# Review of a minibinder against a Mesoplasma DNA methyltransferase

The target is methylated-DNA--[protein]-cysteine S-methyltransferase from Mesoplasma, possibly one domain of it.

Target sequence: MLRTNKKKILYINNFETPLGEMISITDNNYLFFLKFRNQINEIPKFKKFEQGFQTTLKQATTKISLLVEKEIKEYFINPKKIFTIPIFYQGSEFQIQVWNQLLLIKSGMTLSYQELGLKIKKPNAQRAIGNCVGANHFTIIVPCHRVIRSNGQLGGYNGGIERKRWLLDYEKSKEDILQD

The starting design is a 68-residue minibinder that has no well-defined position on the target.

Starting sequence: QKYYYMNVGAINKLSALAEKFGVDLSDLFADPQKELKKFSKEQKEEFKKELEKIEKEFDVKFDLDFSN

All structures and binding effects here are model predictions, and experiments might show otherwise. Each mutant is built from and compared with the incumbent, the best design so far.

## The N-terminus and first helix

The first mutant combines Q1G, M6H, V8T and S26E, and is predicted to be deleterious. These mutations span the binder's N-terminus, first strand and first two helices. Neither design docks reliably, so contacts cannot explain the decline.

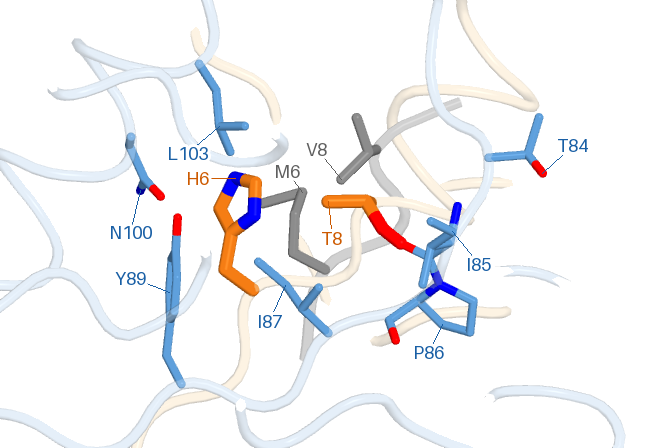
V8T and M6H near target Ile85, Ile87 and Leu103, with old side chains in gray, new ones in orange and target residues in blue. Throughout, dashed lines are the polar contacts of just the one model drawn; the discussion ignores those that don't recur across predictions.

With Q1S and N12H, the modelled interface improves. The binder now takes a defined position, with Ser1 against target Gly91 and His12, in the first helix, against target Ile82. The histidine ring may suit that hydrophobic loop residue better than asparagine's amide, though either mutation could be responsible. Both are carried forward.

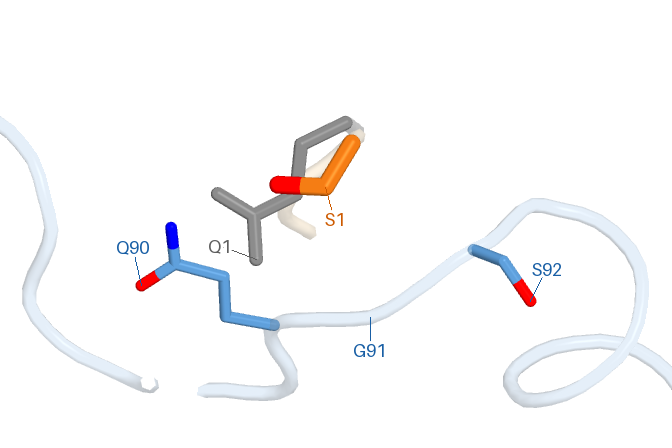
Q1S beside target Gln90, Gly91 and Ser92.

Pairing H12F with D24N makes predicted affinity fall sharply. In the incumbent, His12 lies on target Ile82, and the binder's loop residue Asp24 forms a salt bridge with target Lys119. The mutant has no reliable placement. Asparagine removes the charge that bridge needs and phenylalanine lacks histidine's polar nitrogens, so either change could matter.

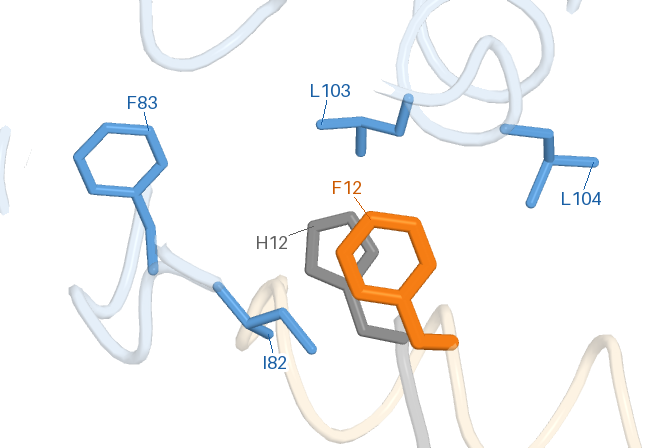
H12F near target Ile82, Phe83 and Leu103.

V8P alone is computed to be strongly favorable. Val8, at the start of the first helix, touches target Phe83, Ile87 and Leu103 and makes a backbone hydrogen bond with Ile85. Proline gives up that bond and the Ile87 contact but keeps Phe83 and Leu103. Meanwhile, binder Met6 gains packing against target Ile87 and Tyr89, and binder Asn7 against Thr84. Proline often suits a helix's first turn, and its rigid ring may help seat the preceding strand. This mutant becomes the incumbent.

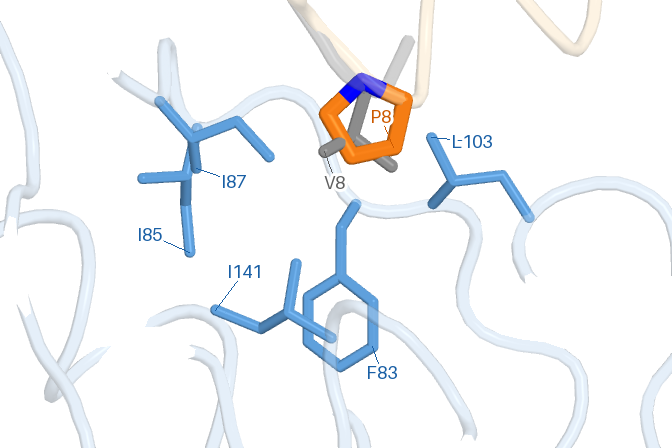
V8P among target Phe83, Ile85, Ile87 and Leu103.

## The paired strands and the turn into the helix

Y3F with Y4R, both in the binder's first strand, is predicted to be neutral. Phe3 rests on target Phe88 and Gln90 as tyrosine does. Arg4 preserves the backbone hydrogen bond with target Tyr89 and the packing on Tyr89 and Ile96, probably through its aliphatic stem. Neither tyrosine hydroxyl seems essential, and the incumbent stays.

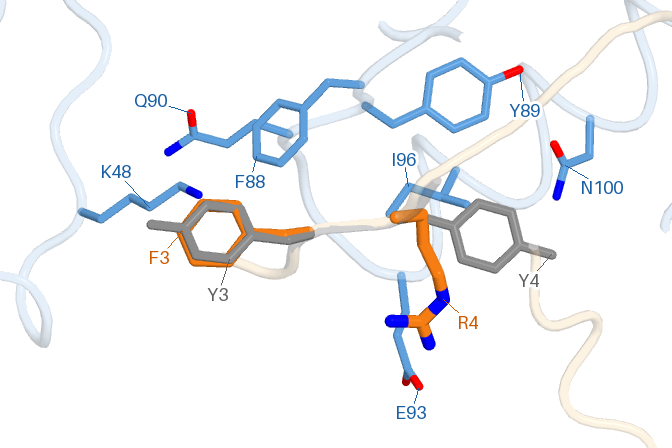
Y4R and Y3F near target Phe88, Tyr89, Gln90 and Ile96.

For M6H, P8V, I11A and S26E together, the predicted effect is strongly negative. The binder's placement becomes uncertain. In the incumbent, Met6 covers target Ile87 and Tyr89, Pro8 and Ile11 meet Leu103, and Ser26 hydrogen-bonds to Gln101. Restoring valine undoes a mutation that helps on its own, while the more polar His6 and smaller Ala11 may further weaken hydrophobic packing.

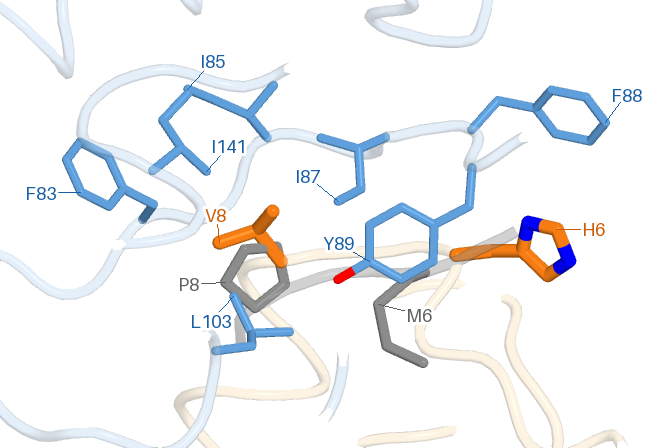
P8V and M6H near target Phe83, Ile87, Tyr89 and Leu103.

The modelled interface deteriorates badly with Y3N, Y4F, N7Q and F29Y. No dependable binding mode remains. Besides altering both strand tyrosines, this mutant lengthens Asn7, which hydrogen-bonds to the backbone of target Thr84, and adds a hydroxyl to Phe29, which lies against target Asn100 and Leu104. Even conservative changes might disturb such fits, but none is isolated here.

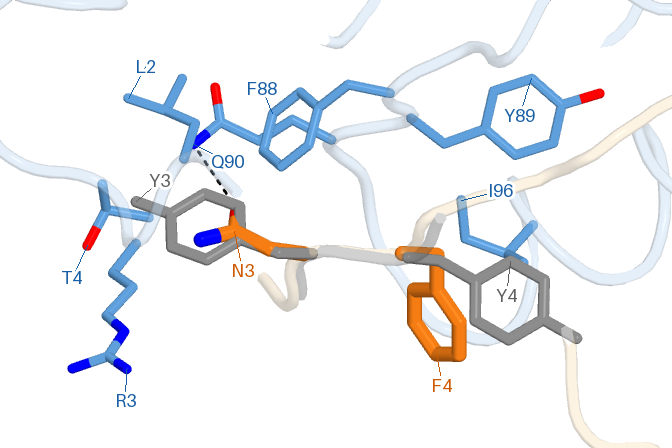
Y4F and Y3N near target Phe88, Tyr89, Gln90 and Ile96.

Y3M, M6H and P8T are computed to be highly unfavorable as a set. Again the binder fails to settle. Met6 and Pro8 ordinarily face the greasy surface of target Ile87, Tyr89, Phe83 and Leu103, which may suit histidine and threonine poorly. Removing the Tyr3 ring from target Phe88 could also contribute.

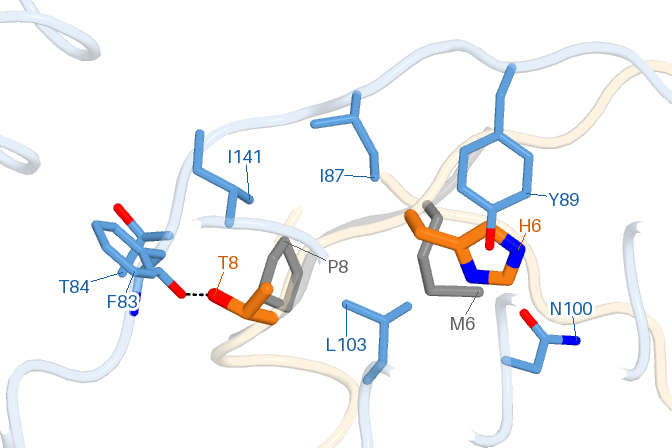
M6H and P8T near target Phe83, Ile87, Tyr89 and Leu103.

Y3Q by itself leaves predicted affinity essentially unchanged. Glutamine retains tyrosine's packing on target Phe88 and Gln90 and adds a hydrogen bond to Gln90. Position 3 evidently needs no aromatic ring, yet the new bond brings no clear gain, so it is not adopted.

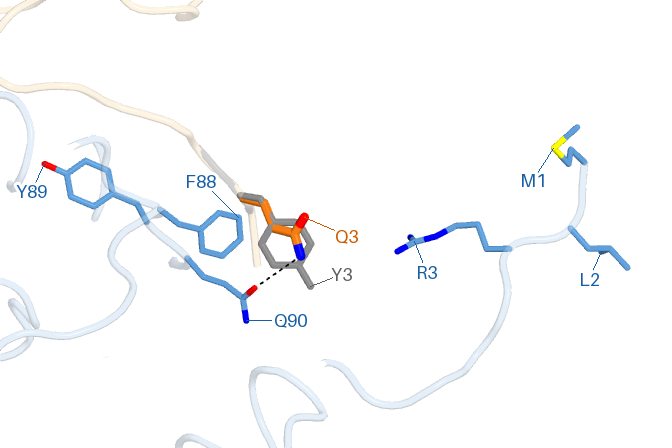
Y3Q beside target Phe88 and Gln90.

Combining Y3Q with P8T and G9P is predicted to be severely deleterious. The docked arrangement is no longer trustworthy. Since Y3Q is tolerated alone, suspicion falls on the helix mutations. Threonine removes the proline that meets target Phe83 and Leu103. Gly9 makes a backbone hydrogen bond with Phe83, and proline has no amide hydrogen to donate to such a bond.

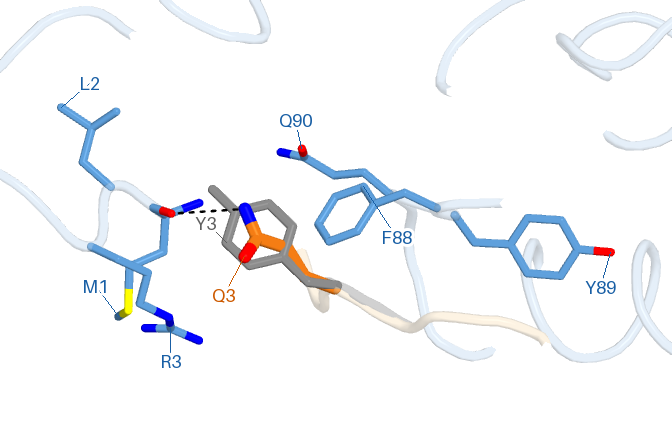
Y3Q in the triple mutant, near target Phe88 and Gln90.

Predicted affinity drops steeply with N7E and H12I. Both positions face the same target loop, Asn7 at Thr84 and His12 at Ile82, and the mutant finds no clear position. Glutamate cannot donate a side-chain hydrogen bond to a backbone carbonyl as asparagine can, and branched isoleucine may fit less well than a flat ring. Their separate effects are unknown.

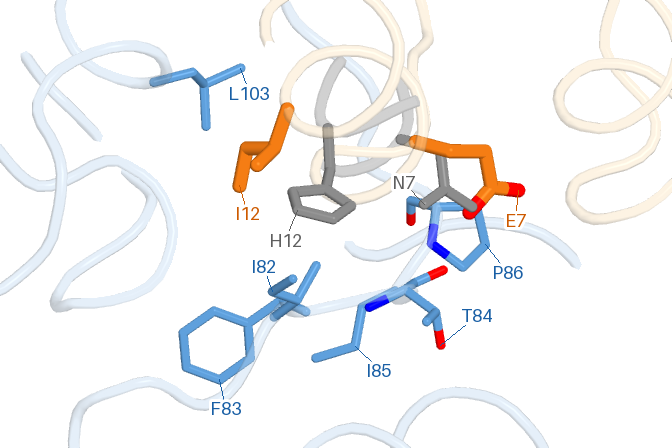
N7E and H12I near target Ile82, Phe83 and Thr84.

P8E with H12W has a large negative predicted effect. The binder's position is again unresolved. Glutamate would put a charge where Pro8 meets target Phe83 and Leu103, and tryptophan may be too bulky for the place His12 holds beside Ile82.

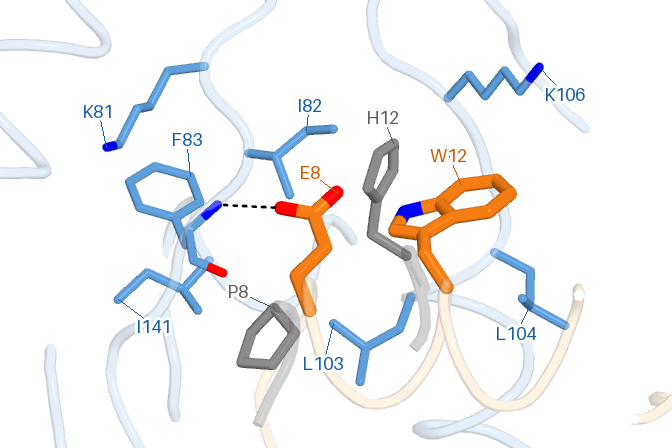
P8E and H12W near target Ile82, Phe83 and Leu103.

Y3E with Y5P is predicted to be beneficial. Glu3 keeps tyrosine's contact with target Phe88 but loses Gln90, while Pro5 packs on target Tyr30 and Phe88 just as Tyr5 does. The contacts do not explain the gain, though proline might preorganize the binder's strand. Both mutations enter the incumbent.

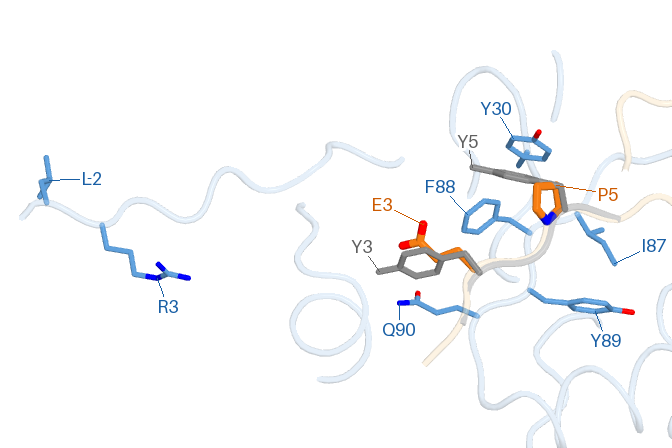
Y3E and Y5P near target Tyr30, Phe88 and Gln90.

## The strand and second helix

The combination of E3I and S26Q is computed to be very unfavorable. The binder stays docked, with Ile3 still on target Phe88 and Ser1 gaining contact with Gly91. In the second helix, however, Ser26's hydrogen bonds to target Gln101, including one from its backbone, give way to Gln26 packing against Gln101 and Lys119. Binder Ala30 also loses contact with target Lys121. The longer side chain may displace this helix, although E3I cannot be excluded as a cause.

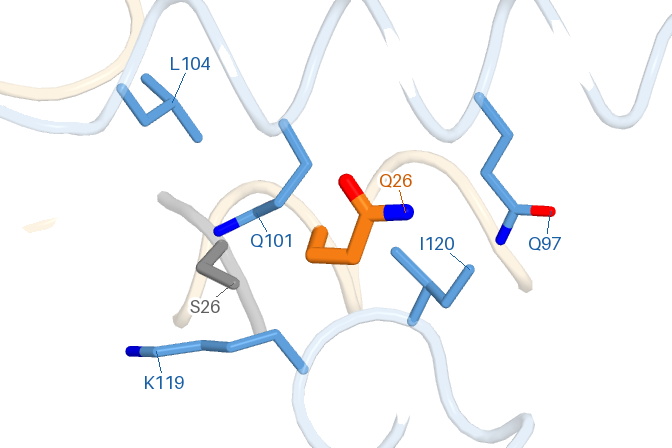
S26Q near target Gln101, Lys119 and Ile120.

Predicted affinity rises with S1H, Y4I and G9A. His1 lies against target Gln90 and Gly91, which serine only grazes. Ile4 loses tyrosine's packing on target Tyr89 but keeps the backbone hydrogen bond to it and the Ile96 contact. Ala9 preserves the backbone bond with target Phe83 and adds packing on Thr84. Isoleucine favors strands and alanine favors helices, so better local structure may contribute. All three are kept, with the credit undivided.

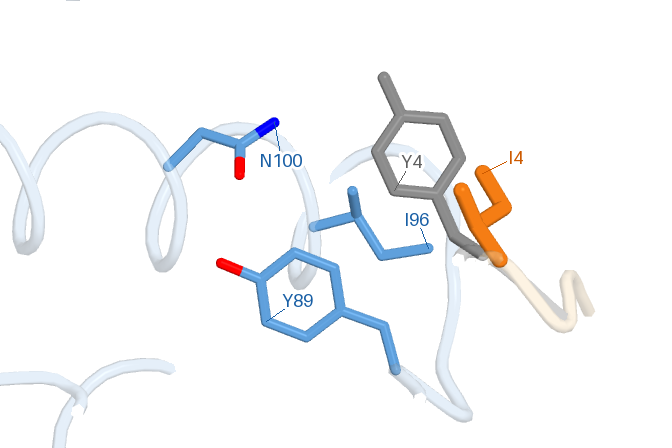
Y4I beside target Tyr89, Ile96 and Asn100.

L25A, L28F, D31Q and D59G together have a positive predicted effect. In the second helix, Ala25 only brushes target Leu104, where leucine packs, and position 28 has no lasting target contact in either form. The loop residue Gln31 reaches target Lys121, which aspartate does not, while position 59 remains marginal to target Tyr30.

Elsewhere, binder Ile11 trades target Leu104 for Asn100, and Phe29 loses Asn100. Ser26 gains packing on target Lys119 and loses its side-chain hydrogen bond to Gln101, but keeps the backbone one. This suggests a small repositioning, with no single evident cause for the gain. The mutations are retained.

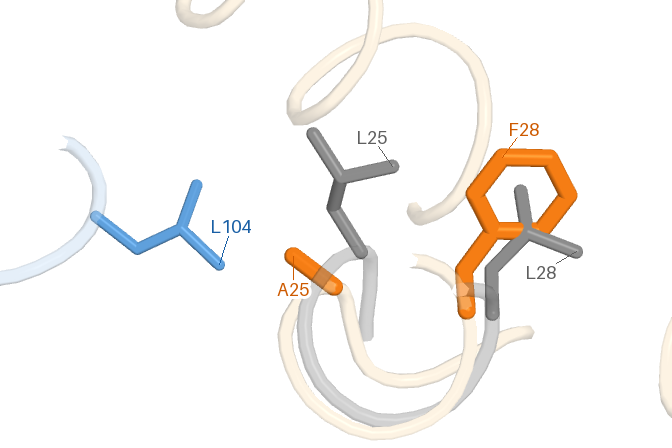
L25A and L28F near target Leu104.

## The resulting complex

This last mutant is the overall best, with a confidently modelled interface and a large predicted improvement over the start.

Final sequence: HKEIPMNPAAIHKLSALAEKFGVDASDFFAQPQKELKKFSKEQKEEFKKELEKIEKEFGVKFDLDFSN

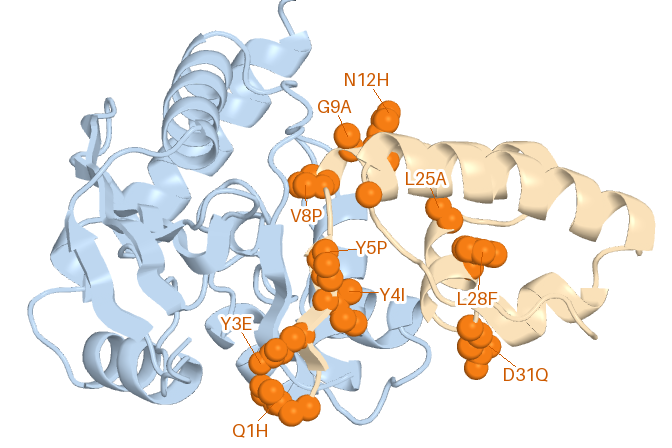
The final complex, with the target in pale blue, the binder in pale orange and side chains that differ from the start as orange spheres.

## What the target asks of a binder

The predictions favor a strand paired with the target's own, through backbone hydrogen bonds from binder Lys2, Ile4 and Met6 to target Gly91, Tyr89 and Ile87. Position 3 accepts aromatic or polar side chains, and position 4 accepts several that can reach target Ile96. Proline fits at position 5, against target Tyr30 and Phe88.

The best-supported preference is Pro8, against target Phe83 and Leu103, with nonpolar Met6 and Ile11 extending the hydrophobic contact. Along the target's loop, the predictions favor Asn7 bonding to Thr84, a small non-proline residue at position 9 bonding to Phe83, and His12 on Ile82.

In the binder's second helix, the favored arrangement has small Ser26 and Ala30 making backbone hydrogen bonds to target Gln101 and Gln97, and Phe29 covering Leu104. Binder Asp27 forms a salt bridge with target Lys121, which Gln31 also touches.

The predictions argue against polar replacements at positions 6 and 8, proline at 9, longer side chains at 7 and 26, and hydrophobic substitutes for His12. These warnings all come from combined mutations, so each is less certain than the preference for proline over valine at position 8.